# Designing an antibody Fv against NrdH-redoxin

Our target is NrdH-redoxin from Methanomicrobiales: MGAGFIVYTLEFCPRCEILKEFLSNRQISYTIADMSSAKALTELRMNGVFVQEAPVLQSGKKFLTSKDLFTGDQVNEETVLQLC

We start from this Fv, with its heavy chain (HC) and light chain (LC) each numbered sequentially: VH: DVQLQESGPSLVKPSQTLSLTCSVTGDSDGPGSWSWIRKFPGNRLEYMGYVNVFDITHYNPSLKSRISITRDTSKNQYYLDLNSVTTEDTATYYCANLKHGYWGQGTLVTVSA VL: DIVLTQSPATLSVTPGNSVSLSCRASQSVSNELHWYQQKSHESPRLLIKAASERLSGIPSRFSGSGSGTDFTLSINSVETEDFGMYFCQQTYSNVATFGGGTKLEIK

Predicted complex (target, then binder):
Amino acid sequence: MGAGFIVYTLEFCPRCEILKEFLSNRQISYTIADMSSAKALTELRMNGVFVQEAPVLQSGKKFLTSKDLFTGDQVNEETVLQLC
Amino acid sequence: DVQLQESGPSLVKPSQTLSLTCSVTGDSDGPGSWSWIRKFPGNRLEYMGYVNVFDITHYNPSLKSRISITRDTSKNQYYLDLNSVTTEDTATYYCANLKHGYWGQGTLVTVSA
Amino acid sequence: DIVLTQSPATLSVTPGNSVSLSCRASQSVSNELHWYQQKSHESPRLLIKAASERLSGIPSRFSGSGSGTDFTLSINSVETEDFGMYFCQQTYSNVATFGGGTKLEIK
Repeated sequence: MGAGFIVYTLEFCPRCEILKEFLSNRQISYTIADMSSAKALTELRMNGVFVQEAPVLQSGKKFLTSKDLFTGDQVNEETVLQLC
Repeated sequence: DVQLQESGPSLVKPSQTLSLTCSVTGDSDGPGSWSWIRKFPGNRLEYMGYVNVFDITHYNPSLKSRISITRDTSKNQYYLDLNSVTTEDTATYYCANLKHGYWGQGTLVTVSA
Repeated sequence: DIVLTQSPATLSVTPGNSVSLSCRASQSVSNELHWYQQKSHESPRLLIKAASERLSGIPSRFSGSGSGTDFTLSINSVETEDFGMYFCQQTYSNVATFGGGTKLEIK
């Protein structure tokens, strides 16, 4: 079983919902972190992630930003699956 | 517990700017964003817009040229400005944190000559 | 804009009976559909979040179901305190929208 993913989300975020659906449809487990919280922002910044848009996907010490994860509203499938 | 309270004028003349303040007491885990919603006579709710922790705003397109939502984190206050009001802007105005389901008690604003 | 259509507009029920309220979205909102109760002279009260997640303190007679475009709020064995307005709301898009409401009233 691979390491679990953490999905950093914000409210009003269609890409966040698309990513969660993408992972769920492939039975990939994840937990959610609220990107507006001090805890989540501290974790992101400590790992060199300074974006102000969601989602951010974490697997272990690897992070993918919304720009990494998406082309338009489509999840970059190969990019996500390489973290599995 | 988090408490929200709207304040501002209860009567505004047509063509003026409606300005309201939302004062927030208490802290919440992960504040999310802060919204303004209004309820017209006849029980119709209209989402007006929000501001988030990055000061990013999104507004209802029907209000876009007239609305401004801002915040002052040092005072824990959130502000609504609605320009060029008409009698159709008469409503009860709420501030809310939709993520946690926190709403103010609402303030009725009447727009009349 | 995502339009939420609630039906019926008014629902008359005798306490003790069960009811279902419908909310239909003009496009998929995933699970980002929420249910509120609003009684006269009160602020809206969040009952169900994310289609089916009942908030703490909400009686178990309230339940939500659905995903995508079709959503239902069910109230099993309506009590007199349940009468009032019910709204659905989506938070999927950058601009939330509300349904027109269902008035639950005593038969």

Every structure here is predicted, and every effect on binding is a computed judgment of that modelled interface, not a measurement.

## HC G30→R + LC Y92→E

We begin with HC G30→R + LC Y92→E, and the predicted effect is strongly negative. In the starting design, HC G30 grazes target D34, S36 and S37, while the LC Y92 ring rests on target P14 and E17. The variant cannot be placed reliably, so we have no new contacts to read. A glutamate might repel target E17, or the arginine might crowd its neighbours.

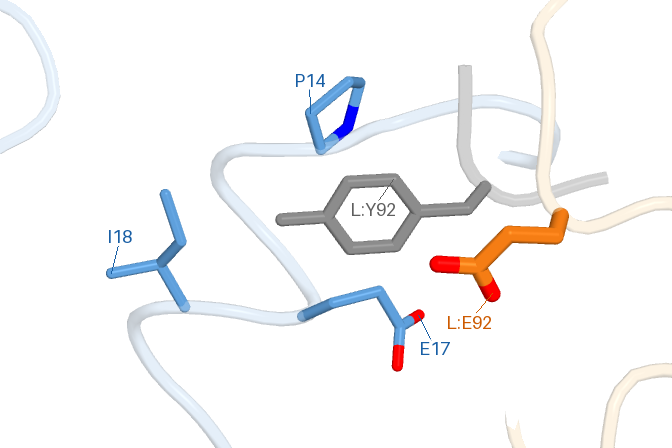
LC Y92→E beside target P14, E17 and I18, with the old side chain gray, the new one orange and target residues blue. Throughout, dashed lines are the polar contacts of just the one model drawn; the discussion ignores those that don't recur across predictions.

## HC P31→F + LC E32→Q

HC P31→F + LC E32→Q is predicted to boost binding over the start. LC E32 holds a negative charge close to target E17. Glutamine keeps the contact and drops the charge, which plausibly relieves a repulsion. HC P31 only brushes target S36, and the phenylalanine makes similarly faint contact with target E11 and S36. We cannot divide the credit, and both swaps enter the running best.

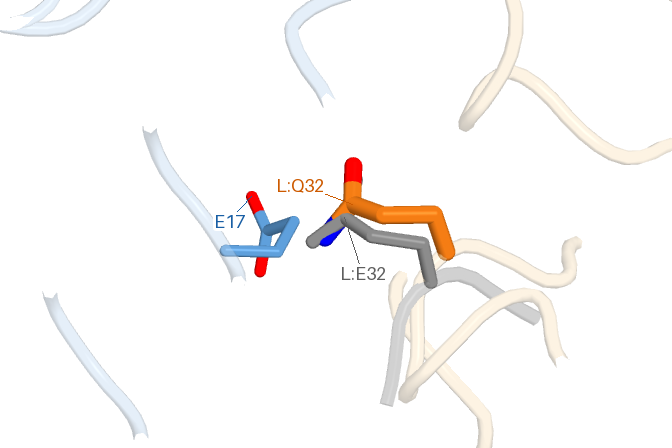
LC E32→Q next to target E17.

## HC D29→G + HC F54→Y

With HC D29→G + HC F54→Y, we get a large predicted loss. Glycine gives up the hydrogen bond from HC D29 to the backbone of target A38. HC F54 nestles among target L10, M35, L41 and Q52; tyrosine keeps the last two and hydrogen-bonds to the M35 backbone, but leaves L10.

Elsewhere, HC F31 gains contact with target S37 and A38, and LC A96 with target F12, while HC S33 loses a backbone hydrogen bond with target E11. Perhaps a hydroxyl suits the largely hydrophobic patch around HC 54 poorly.

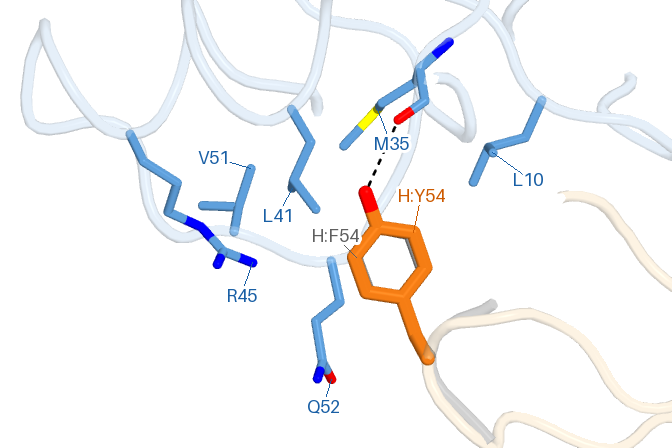
HC F54→Y among target L10, M35, L41, R45, V51 and Q52.

## HC D29→R + HC G32→S

The design carrying HC D29→R + HC G32→S is far inferior by the score. In the running best, HC D29 bonds to the backbone of target A38, and HC G32 skims target E11 and S36. The variant has no dependable binding geometry, so contacts cannot explain the result. Glycine allows close approaches and unusual backbone angles, and CDR-H1 may need that freedom.

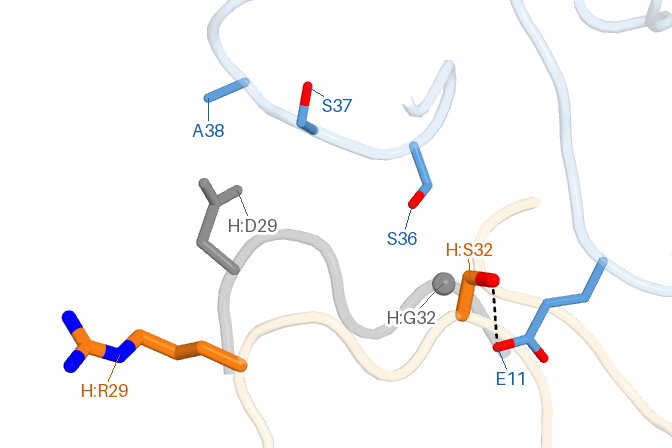
HC D29→R + HC G32→S near target E11, S36, S37 and A38.

## LC N94→H

On its own, LC N94→H is expected to help. This CDR-L3 asparagine hardly reaches target F12. Histidine hydrogen-bonds to the F12 backbone and leans on target P14, and nearby LC Y92 picks up a backbone-to-backbone bond with target C13. The likely advantage is that histidine offers both a polar group for the target's loop backbone and a flat ring for its proline. We carry it forward.

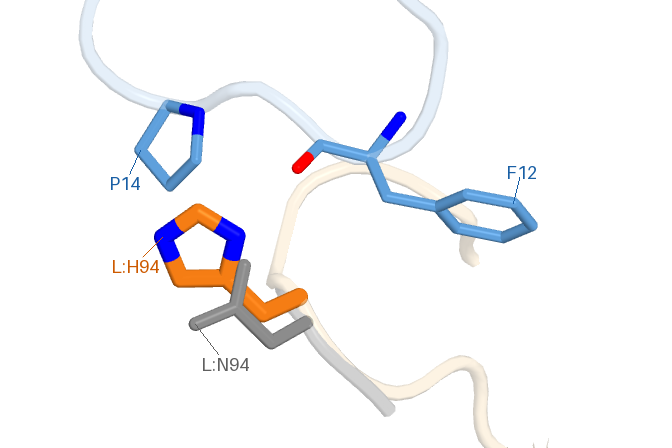
LC N94→H beside target F12 and P14.

## HC G30→D + HC F54→L

Next, HC G30→D + HC F54→L is predicted to diminish binding. Where glycine makes only glancing contact, aspartate brings a negative charge close to target D34. Leucine at HC 54 retains target L41 but lets go of L10, M35 and Q52, and HC K99 stops pressing against target E11. Charge repulsion and an underfilled hydrophobic patch could each contribute.

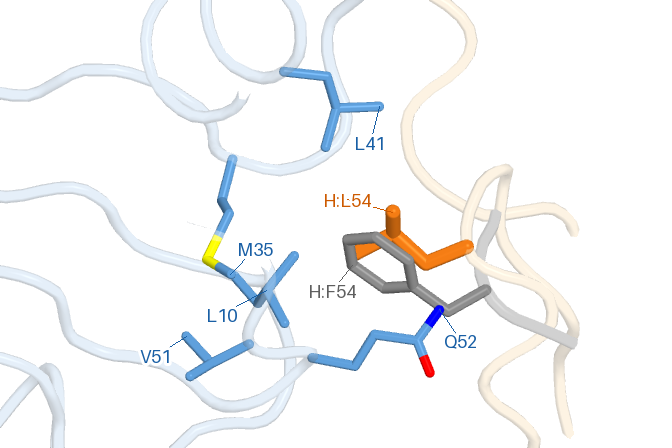
HC F54→L with target L10, M35, L41, V51 and Q52.

## HC T57→S + LC L55→V

HC T57→S + LC L55→V leaves predicted binding about where it is. These positions lie in CDR-H2 and CDR-L2, and neither has a consistent contact with the target before or after. Belonging to a CDR does not necessarily put a residue in the interface. The running best stays as it is.

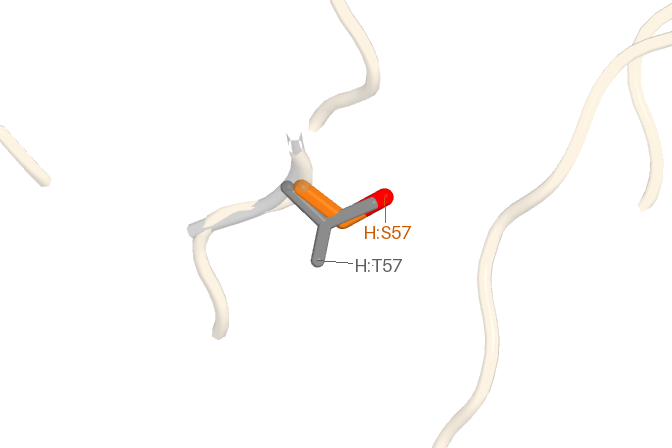
HC T57→S, with no target residue near enough to be drawn.

## HC L98→Q + HC K99→R

In CDR-H3, the predicted effect of HC L98→Q + HC K99→R is neutral. Glutamine loses the leucine's contact with target F12. HC K99 lies along target E11, makes a backbone hydrogen bond with it, and forms a salt bridge with target D34. Arginine drops that hydrogen bond but bridges to both acids. The bond between LC Y92 and target C13 also disappears. Gains and losses may cancel, and we keep neither swap.

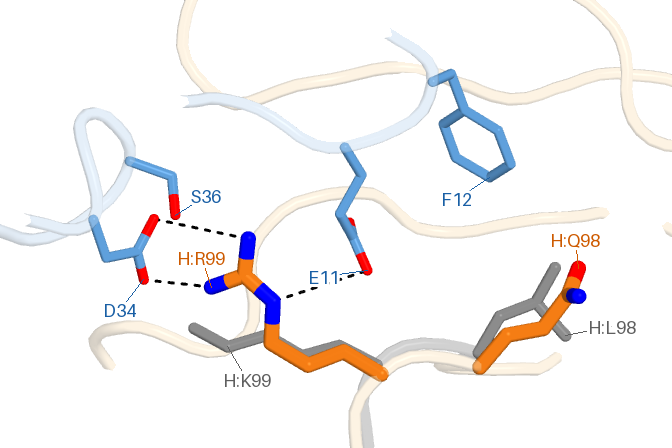
HC L98→Q + HC K99→R with target E11, F12, D34 and S36.

## LC S30→R

LC S30→R comes out level with the running best by the score. The CDR-L1 serine just brushes target E17, whereas arginine reaches target E21 and forms a salt bridge. Meanwhile, LC Y92 loses its backbone bond with target C13. A salt bridge at the edge of an interface competes with water and often earns little, which may be the case here. Serine stays.

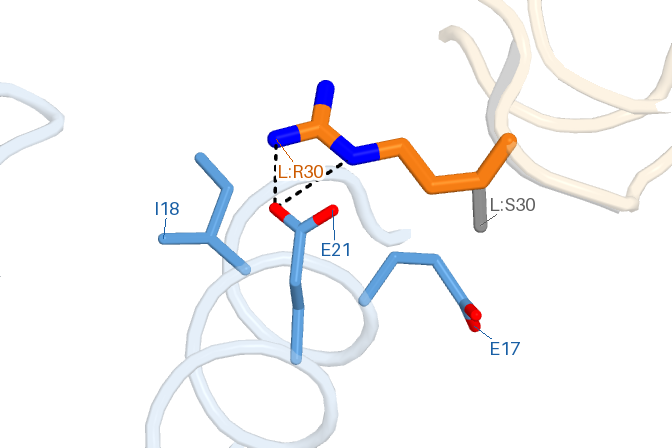
LC S30→R near target E17, I18 and E21.

## HC F54→Y + LC Y92→N

Together, HC F54→Y + LC Y92→N are expected to hurt badly. Tyrosine at HC 54 holds on to target M35, L41 and Q52 and bonds to the M35 backbone, but again loses L10. At LC 92, the ring's contact with target P14 and E17 and the backbone bond with target C13 all dwindle to faint touches. Thinner packing on both chains is a reasonable explanation, though we cannot say which matters more.

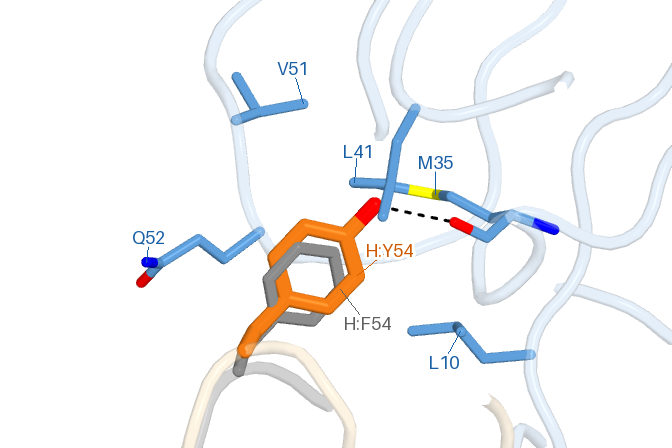
HC F54→Y beside target L10, M35, L41, V51 and Q52.

## HC G30→H + LC A96→K

For HC G30→H + LC A96→K, the predicted loss is large. Both original residues are small: HC G30 skirts target D34, S36 and S37, and LC A96 sits just within reach of target F12. The variant's placement is too uncertain to interpret. Histidine may crowd CDR-H1, or lysine may bring a charge into the nonpolar surroundings of target F12.

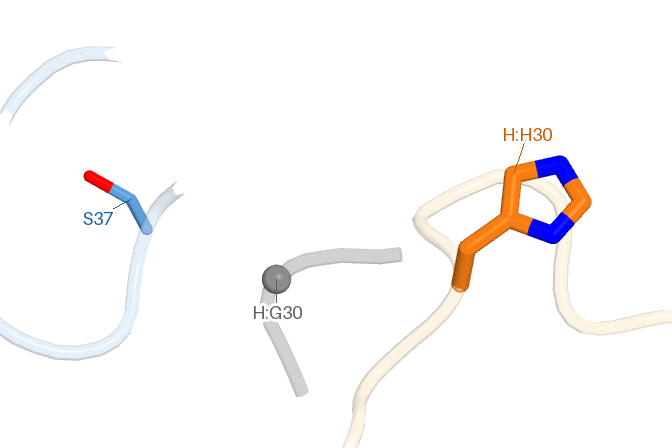
HC G30→H near target S37, with the variant laid onto the earlier design's pose.

## HC Y50→F + LC H94→L

HC Y50→F + LC H94→L is predicted to diminish binding sharply. Either ring at HC 50 sits against target F12. Leucine at LC 94 touches target F12 and P14, but its side chain cannot make the histidine's hydrogen bond to the F12 backbone.

The changes spread: LC Y92 loses its hold on target C13 and P14, and HC F54 loses target M35. This fits a useful role for the histidine's polarity, although the missing HC Y50 hydroxyl could matter too.

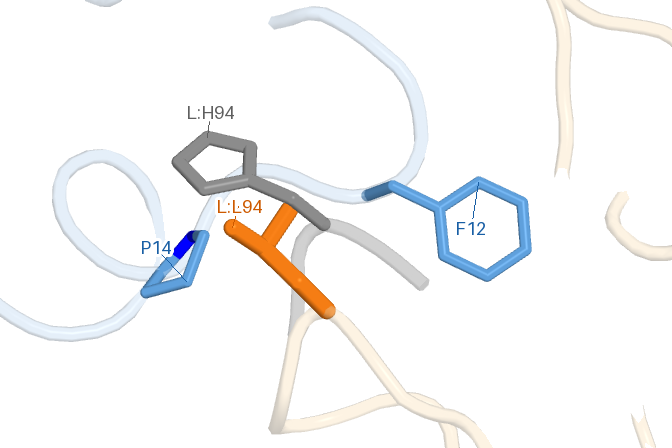
LC H94→L next to target F12 and P14.

## LC N31→D

LC N31→D brings no appreciable predicted change. The asparagine makes only marginal contact with target E17. Aspartate puts a like charge near it, and LC Y92 loses its backbone bond with target C13. Both changes sound unfavorable, so the contacts do not explain this tolerance; perhaps water screens the charge. We retain asparagine.

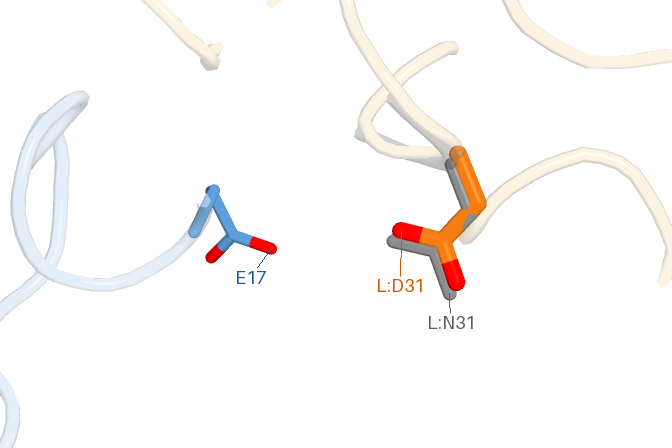
LC N31→D beside target E17.

## HC D29→V + LC A96→P

With HC D29→V + LC A96→P, we see a predicted gain. By now HC D29 only grazes target A38, and valine has no lasting target contact, yet nearby HC F31 settles onto target S36, S37 and A38. At LC 96, proline fits against target F12, which alanine scarcely reaches.

Some contacts go: HC S33 loses its backbone bond with target E11, and HC Y47 leaves target F12. Closer nonpolar packing and a repositioned CDR-H1 may outweigh those losses. Neither swap is tested alone, and both join the running best.

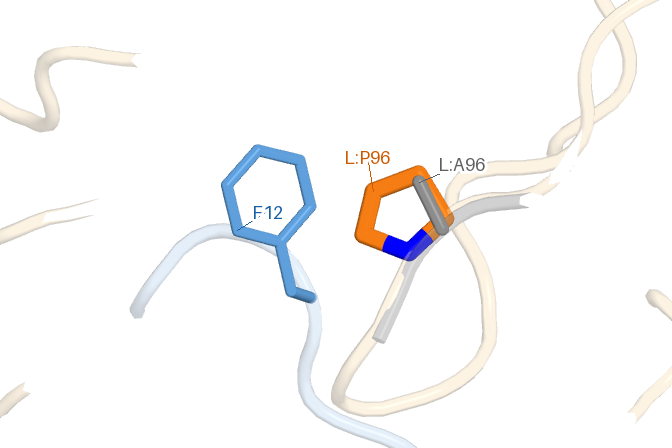
LC A96→P next to target F12.

## LC Y92→F

LC Y92→F is expected neither to help nor to hurt. Phenylalanine covers target P14 and E17 just as tyrosine does, so the hydroxyl appears dispensable. Recall that glutamate and asparagine here both accompany large predicted losses. Those come with partner swaps, but the pattern suggests that the ring is what counts. Tyrosine remains.

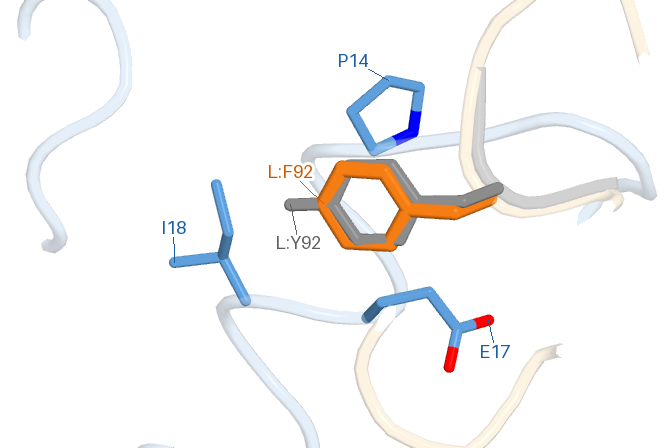
LC Y92→F with target P14, E17 and I18.

## HC F54→Y + LC P96→L

By the score, HC F54→Y + LC P96→L is far inferior to the running best. This time tyrosine preserves the contacts with target L10, M35, L41 and Q52, so losing L10 cannot be a general explanation for the tyrosine designs. Leucine, like proline, meets target F12.

The differences lie elsewhere. HC L98 leaves target F12, HC K99 loses its backbone bond with target E11, and LC H94 comes off target P14. Either larger side chain might push neighbouring loops out of position.

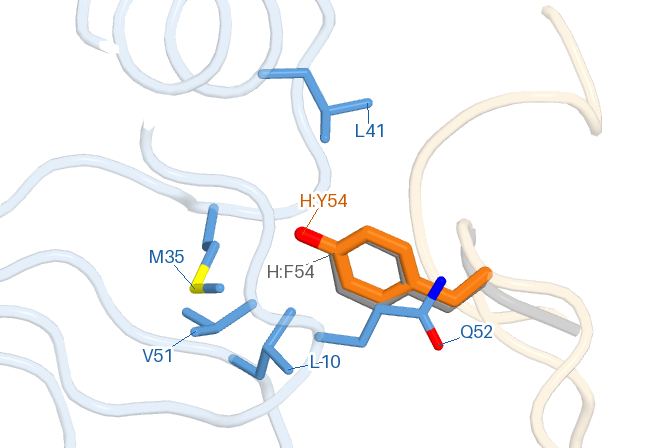
HC F54→Y surrounded by target L10, M35, L41, V51 and Q52.

## HC F31→W + HC L98→I

The predicted effect of HC F31→W + HC L98→I is negligible. HC F31 spans target S36, S37, A38 and L41, while tryptophan, despite its size, rests only on S37 and A38. Isoleucine at HC 98 maintains the leucine's contact with target F12. Both positions seem to tolerate a related side chain, and the running best is unchanged.

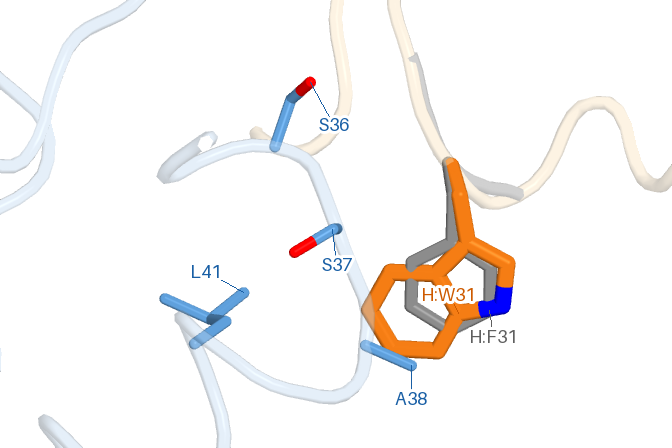
HC F31→W alongside target S36, S37, A38 and L41.

## HC S33→L + HC F54→L

HC S33→L + HC F54→L gives a steep predicted loss. HC S33 lightly touches target E11 and F12, and leucine there makes firmer contact with F12. At HC 54, however, leucine keeps only target Q52, abandoning L10, M35 and L41. As before, leucine seems unable to cover the patch that phenylalanine spans, and the extra bulk at HC 33 may add to the cost.

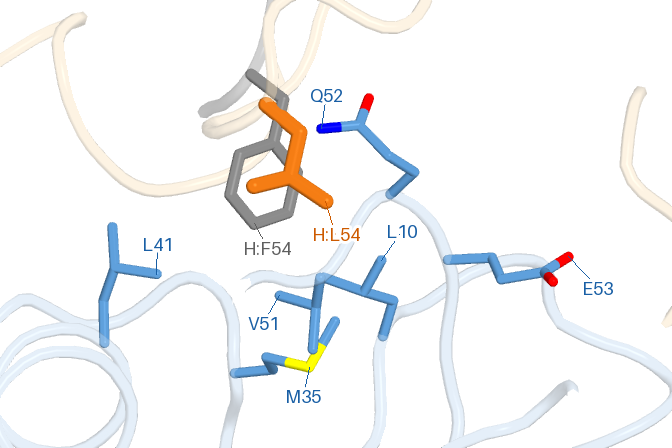
HC F54→L with target L10, M35, L41, V51, Q52 and E53.

## What this target wants from a binder

The best design overall carries HC D29→V + HC P31→F + LC E32→Q + LC N94→H + LC A96→P. It is far superior to the start by the score, and its interface is predicted with confidence.

Here is its sequence: VH: DVQLQESGPSLVKPSQTLSLTCSVTGDSVGFGSWSWIRKFPGNRLEYMGYVNVFDITHYNPSLKSRISITRDTSKNQYYLDLNSVTTEDTATYYCANLKHGYWGQGTLVTVSA VL: DIVLTQSPATLSVTPGNSVSLSCRASQSVSNQLHWYQQKSHESPRLLIKAASERLSGIPSRFSGSGSGTDFTLSINSVETEDFGMYFCQQTYSHVPTFGGGTKLEIK

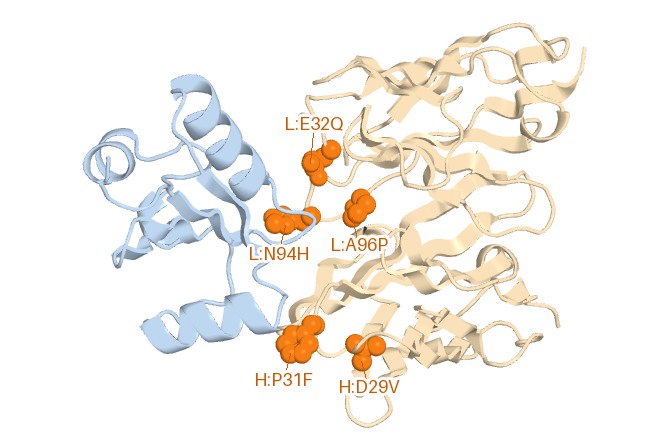
The whole final complex, with the target pale blue, the binder pale orange and side chains that differ from the start as orange spheres.

The predictions favor a snug, uncharged cradle for target F12, built from HC Y50, HC L98, LC T91 and LC P96. Beside it, they favor histidine at LC 94, bonding to the target's backbone and touching its P14, and an aromatic ring at LC 92 across target P14 and E17.

On the heavy chain, they favor phenylalanine at HC 54 against target L10, M35, L41 and Q52, supported by HC V53. Every design with tyrosine or leucine at HC 54 is a predicted loss, though each includes another swap. An aromatic residue at HC 31 covers the stretch around target S37 and A38, while the small HC G32 bonds backbone to backbone with target S36.

For the target's acids, the predictions favor a positive side chain at HC 99, facing E11 and D34, and a neutral one at LC 32, facing E17. Charges added at LC 30 or LC 31 make little predicted difference.

What should we avoid? On the more tentative evidence of paired swaps, the predictions argue against replacing the glycines at HC 30 and HC 32, putting lysine or leucine at LC 96, and giving up HC F54, LC H94 or the ring at LC 92.